User: The target is bacterial imidazole glycerol phosphate synthase subunit HisH: MIAIVDYDIGNVGSVLNMLRKVGAQAQITRDPDTLRAADKLVLPGVGAFDEAVANLRRFGLWELLDELVLQARKPILGVCLGAQLMTRSSEEGSQPGFGWLDARIQRFRSTSETPLRVPHMGWNLVTPTRPDIGIFQDVPTPMRFYFVHSYHMVTDDPALALATTPYGQPFVSVLGRDNILAMQYHPEKSHKYGLQIYRNFAERFPSC

The starting nanobody, numbered sequentially, is: EVQLVESGGGLVQAGGSLRLSCVASGITISMNTMAWYRQPPGNERDWVATIVGTLTIYADSVKGRFTVSRDNAKNTLYLQMNSLEPEDTATYYCWDLTNQIWGQGTLVTVSS

Expert: Every binding outcome here is computed from predicted structures, and nothing is measured.

User: What happens with histidine in place of the binder's Val52, leucine in place of Thr56 and arginine in place of Ile57?

Expert: Val52 touches target Thr164 and Pro170, Thr56 grazes Pro158, and Ile57 meets Thr129 and Pro158. Predicted binding is far weaker than for the starting design, which remains the current lead. No reliable pose emerges; larger polar groups may suit this patch poorly.

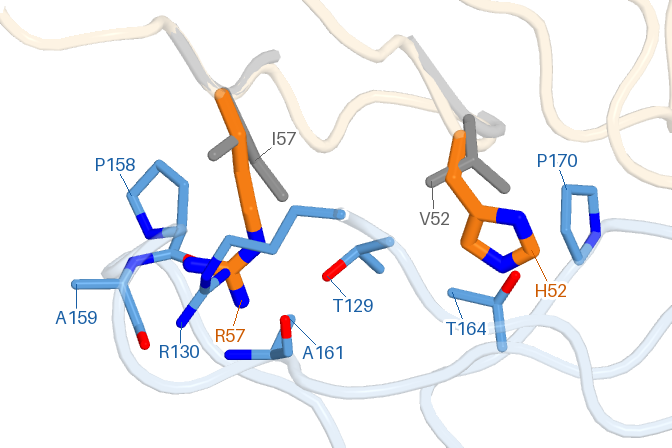
Arginine in place of Ile57 and histidine in place of Val52 are overlaid on the earlier pose, old side chains gray and new orange, with target residues including Thr129 and Pro158 blue. In every panel, a dashed line is a polar contact in that particular model; the discussion ignores those that don't recur across predictions.

User: And isoleucine in place of Met31, asparagine in place of Thr50 and tyrosine in place of Leu97?

Expert: Met31 contacts target Gln169 and Pro170, Thr50 hydrogen-bonds to Thr129's backbone, and Leu97 touches Thr127. This mutant is computed to be highly unfavorable. Its placement is uncertain, leaving the cause open.

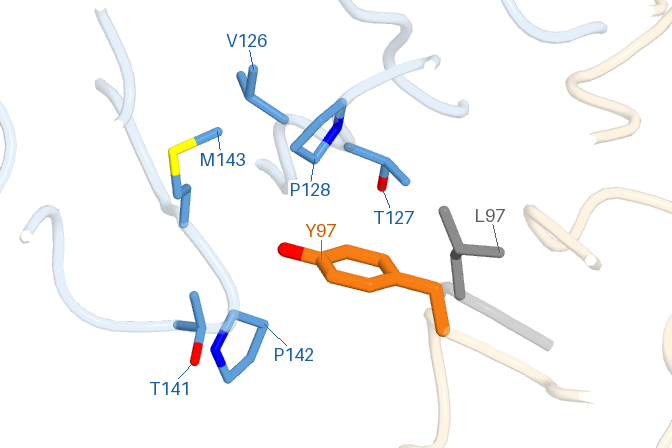
Tyrosine in place of Leu97 appears with target Thr127 and Pro142.

User: What about leucine in place of Gly53, phenylalanine in place of Leu55 and histidine in place of Leu97?

Expert: Gly53 skims target Pro170, while the leucines rest on Pro158 and Thr127. Predicted affinity is lower. All three replacements add bulk, but without a dependable pose, crowding is only a guess.

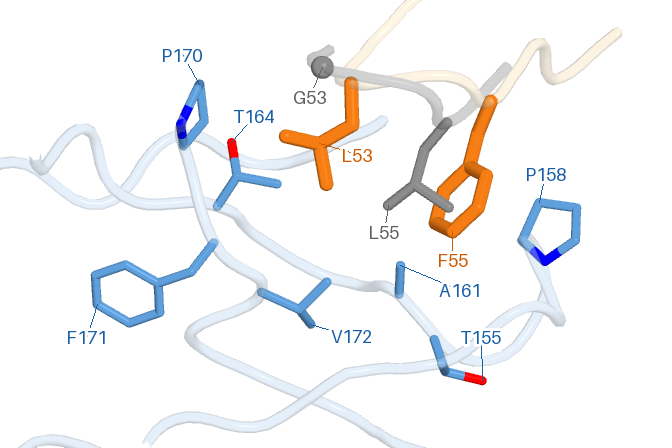
Phenylalanine in place of Leu55 and leucine in place of Gly53 appear with target Pro158 and Pro170.

User: Phenylalanine in place of Val52?

Expert: The valine lies against target Thr164 and Pro170. The replacement is expected to enhance affinity, making this the current lead. The ring touches target Thr129, Pro158, Ala161 and Thr164, probably filling the space better. Binder Leu55 and Thr98 gain target Asp156 and Pro166 respectively, while binder Thr33 loses Thr127.

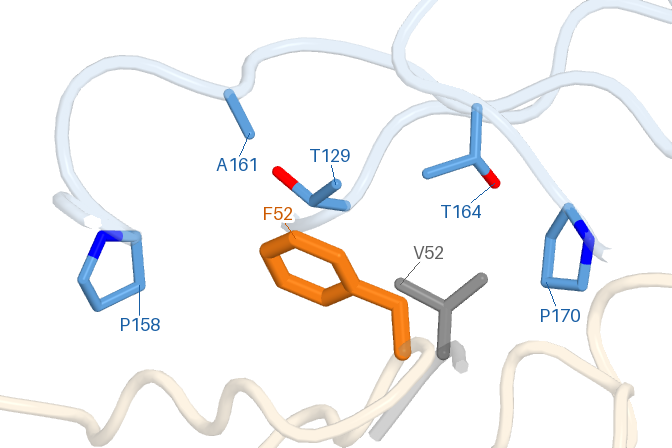
Phenylalanine in place of Val52 is shown with target Thr129, Ala161 and Thr164.

User: How about valine in place of Phe52, tyrosine in place of Leu55 and leucine in place of Ile57?

Expert: Phe52 has those four contacts, Leu55 meets target Thr155, Asp156 and Pro158, and Ile57 meets Arg130 and Pro158. Predicted binding is much weaker. The tyrosine hydrogen-bonds to target Thr155's backbone, but valine reaches less surface and binder Thr33 loses its hydrogen bond to target Thr164. Those losses may outweigh the gain.

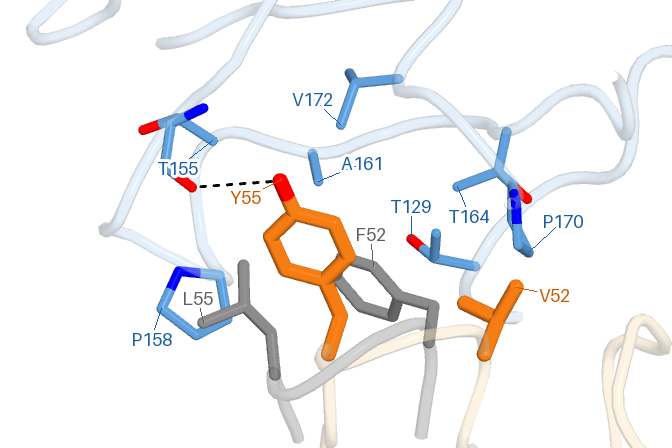
Tyrosine in place of Leu55 and valine in place of Phe52 appear with target Thr155 and Thr164.

User: Isoleucine in place of Ser30, leucine in place of Met31 and tyrosine in place of Gln100?

Expert: Of these, only Met31 has a steady contact, with target Gln169. Predicted affinity is higher, and this mutant, retaining Phe52, becomes the current lead. Ile30 reaches target Gln169, Leu31 touches Gly168 and Gln169, and Tyr100 meets Pro142. Broader packing is a plausible reason.

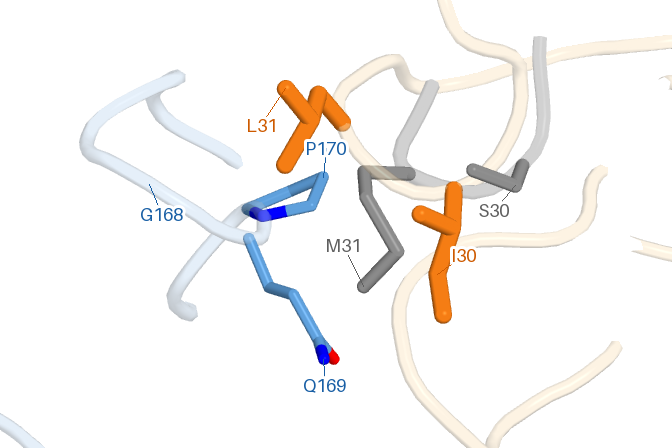
Leucine in place of Met31 and isoleucine in place of Ser30 appear with target Gly168 and Gln169.

User: What of threonine in place of Ile30, serine in place of Thr33 and asparagine in place of Thr56?

Expert: Ile30 touches target Gln169, Thr33 hydrogen-bonds to Thr164, and Thr56 brushes Pro158. The combination is predicted to be very harmful. Serine keeps the bond and asparagine the glancing contact, but Thr30 loses target Gln169, and binder Ile57 shifts from target Thr129 to Arg130. Reduced nonpolar packing may contribute.

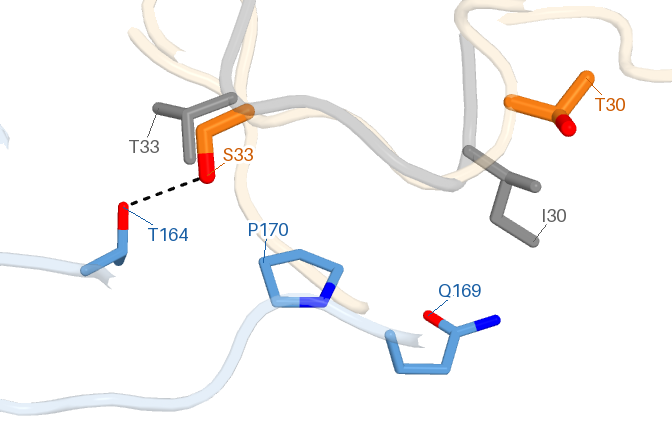
Serine in place of Thr33 and threonine in place of Ile30 appear with target Thr164 and Gln169.

User: Threonine in place of Tyr100?

Expert: The tyrosine leans on target Pro142. Predicted binding is essentially unchanged, and the current lead keeps Tyr100. Threonine makes no lasting contact, suggesting that the earlier gain comes mainly from binder positions 30 and 31.

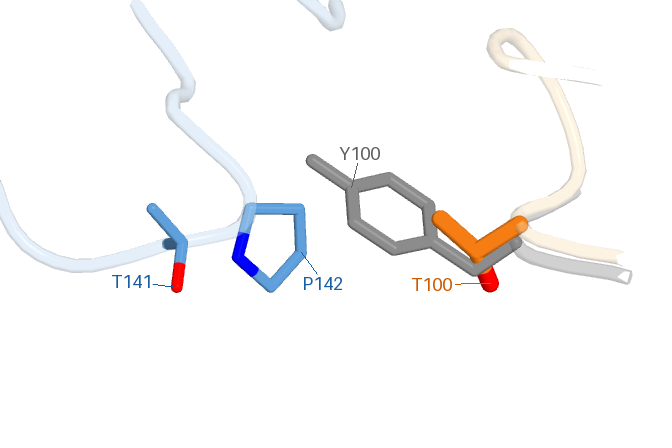
Threonine in place of Tyr100 is drawn with target Thr141 and Pro142.

User: And phenylalanine in place of Leu97?

Expert: The leucine contacts target Thr127. This replacement is expected to reduce affinity sharply. The ring reaches target Thr127, Thr129 and Arg130, while binder Ile57 trades Thr129 for Arg130. The extra bulk may disturb neighboring packing despite adding contacts.

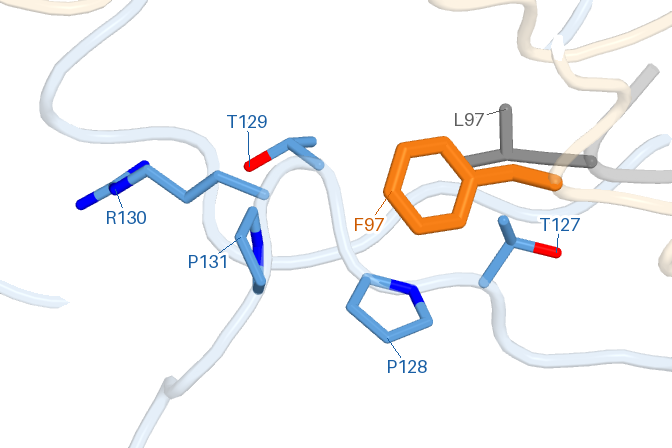
Phenylalanine in place of Leu97 appears with target Thr127, Thr129 and Arg130.

User: Arginine in place of Ile30, leucine in place of Phe52 and aspartate in place of Leu55?

Expert: Ile30 meets target Gln169; Phe52 now touches Thr129, Ala161, Thr164 and Pro170; Leu55 covers Thr155, Asp156 and Pro158. Predicted affinity is far lower. There is no trustworthy pose, though losing the ring or putting negative charge near target Asp156 could matter.

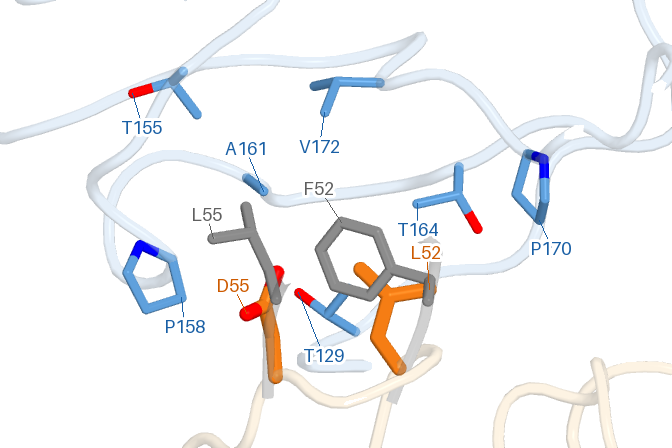
Leucine in place of Phe52 and aspartate in place of Leu55 appear with target Pro158 and Thr164.

User: What does tyrosine in place of Phe52 do?

Expert: The phenylalanine sits among target Thr129, Ala161, Thr164 and Pro170. The change is computed to be strongly unfavorable. Tyrosine exchanges target Pro170 for Val172 and gains no hydrogen bond, so its hydroxyl may be buried without a partner.

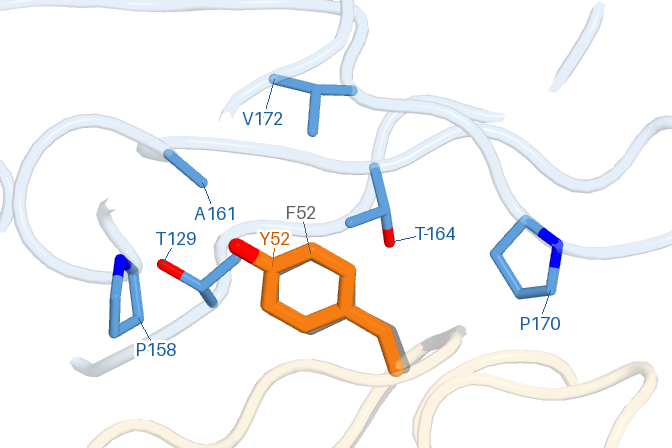
Tyrosine in place of Phe52 is shown with target Ala161, Pro170 and Val172.

User: Isoleucine in place of Asn32, tyrosine in place of Ile57 and isoleucine in place of Thr98?

Expert: Asn32 grazes target Pro170, Ile57 contacts Thr129 and Pro158, and Thr98 meets Pro166. Together the replacements are expected to reduce affinity greatly. The complex cannot be modelled reliably, so contacts offer no explanation.

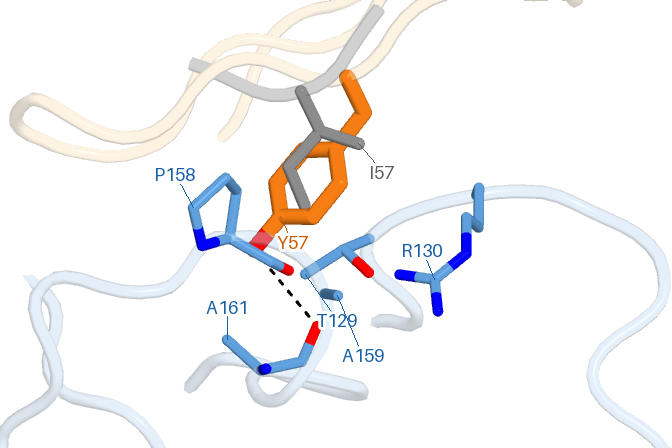
Tyrosine in place of Ile57 appears with target Thr129 and Pro158.

User: How about methionine in place of Gly53, aspartate in place of Ile57 and tyrosine in place of Leu97?

Expert: Gly53 skims target Gln169 and Pro170, Ile57 touches Thr129 and Pro158, and Leu97 meets Thr127. Predicted binding is far weaker. No clear pose results, but the outcome resembles other mutants with a ring at binder position 97.

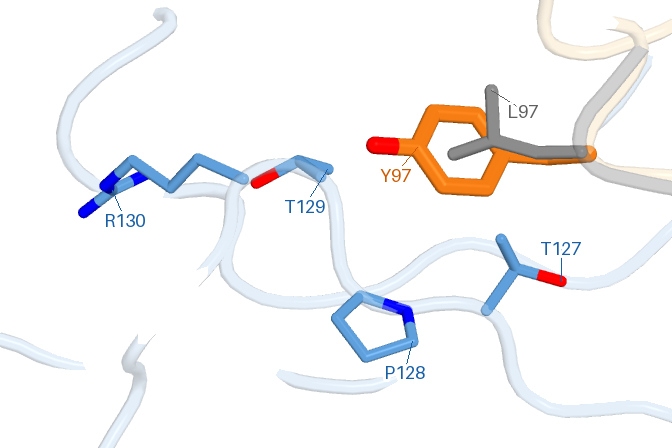
Tyrosine in place of Leu97 is overlaid on the earlier pose with target Thr127 and Arg130.

User: Asparagine in place of Gly53, methionine in place of Leu55 and alanine in place of Leu97?

Expert: Gly53 lightly touches target Gln169 and Pro170, Leu55 covers Thr155, Asp156 and Pro158, and Leu97 contacts Thr127. This set is predicted to be helpful and enters the current lead. Asn53 rests against target Gln169 and hydrogen-bonds to Pro170's backbone, Met55 keeps leucine's contacts, and Ala97 scarcely reaches Thr127. Binder Phe52 also gains target Val172. The new bond may help, though no replacement is tested alone.

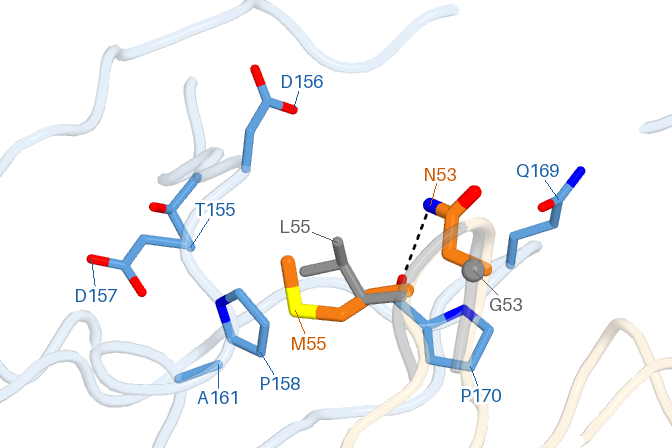
Methionine in place of Leu55 and asparagine in place of Gly53 appear with target Pro158, Gln169 and Pro170.

User: Isoleucine in place of Thr50?

Expert: The threonine hydrogen-bonds to the backbone of target Thr129. Predicted affinity is much lower, so Thr50 stays. Isoleucine touches the same residue but lacks a hydroxyl, and the lost bond is the likely cause.

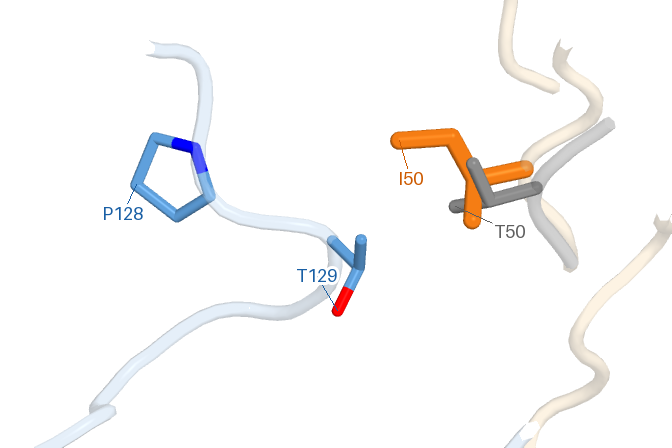
Isoleucine in place of Thr50 is drawn with target Pro128 and Thr129.

User: Which design is best overall?

Expert: The current lead, carrying Ile30, Leu31, Phe52, Asn53, Met55, Ala97 and Tyr100, has far stronger predicted binding than the start and a confidently modelled interface. Its sequence is: EVQLVESGGGLVQAGGSLRLSCVASGITIILNTMAWYRQPPGNERDWVATIFNTMTIYADSVKGRFTVSRDNAKNTLYLQMNSLEPEDTATYYCWDATNYIWGQGTLVTVSS

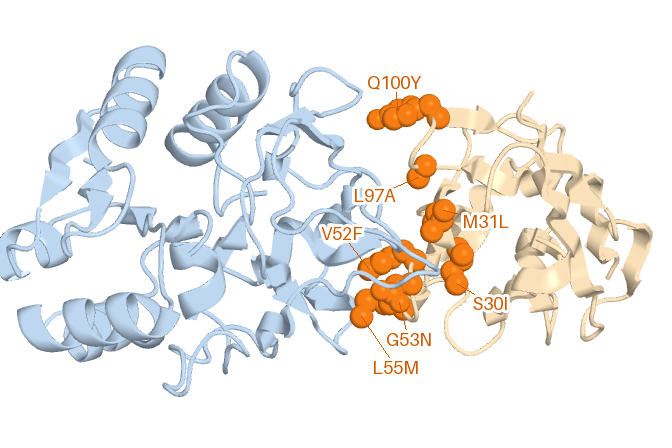
The whole final complex shows the target pale blue, the binder pale orange and side chains differing from the start as orange spheres.

User: What does this target want from a binder?

Expert: The predictions favor nonpolar packing supported by hydrogen bonds. Binder Phe52 sits among target Thr129, Thr164, Pro170 and Val172, with aliphatic Met55 and Ile57 around target Pro158. Binder Ile30 and Leu31 cover target Gln169, Trp47 meets Arg130 and Pro131, and Thr98 meets Pro166. Small polar side chains supply the bonds: binder Thr33 to target Thr164, and Thr50 and Asn53 to the backbones of target Thr129 and Pro170. Binder position 100 accepts tyrosine or threonine.

The predictions argue against adding a hydroxyl to Phe52, making position 50 purely nonpolar, or putting a ring at 97. Charged residues at binder positions 30, 55 and 57 also look unfavorable, though they appear only alongside other replacements.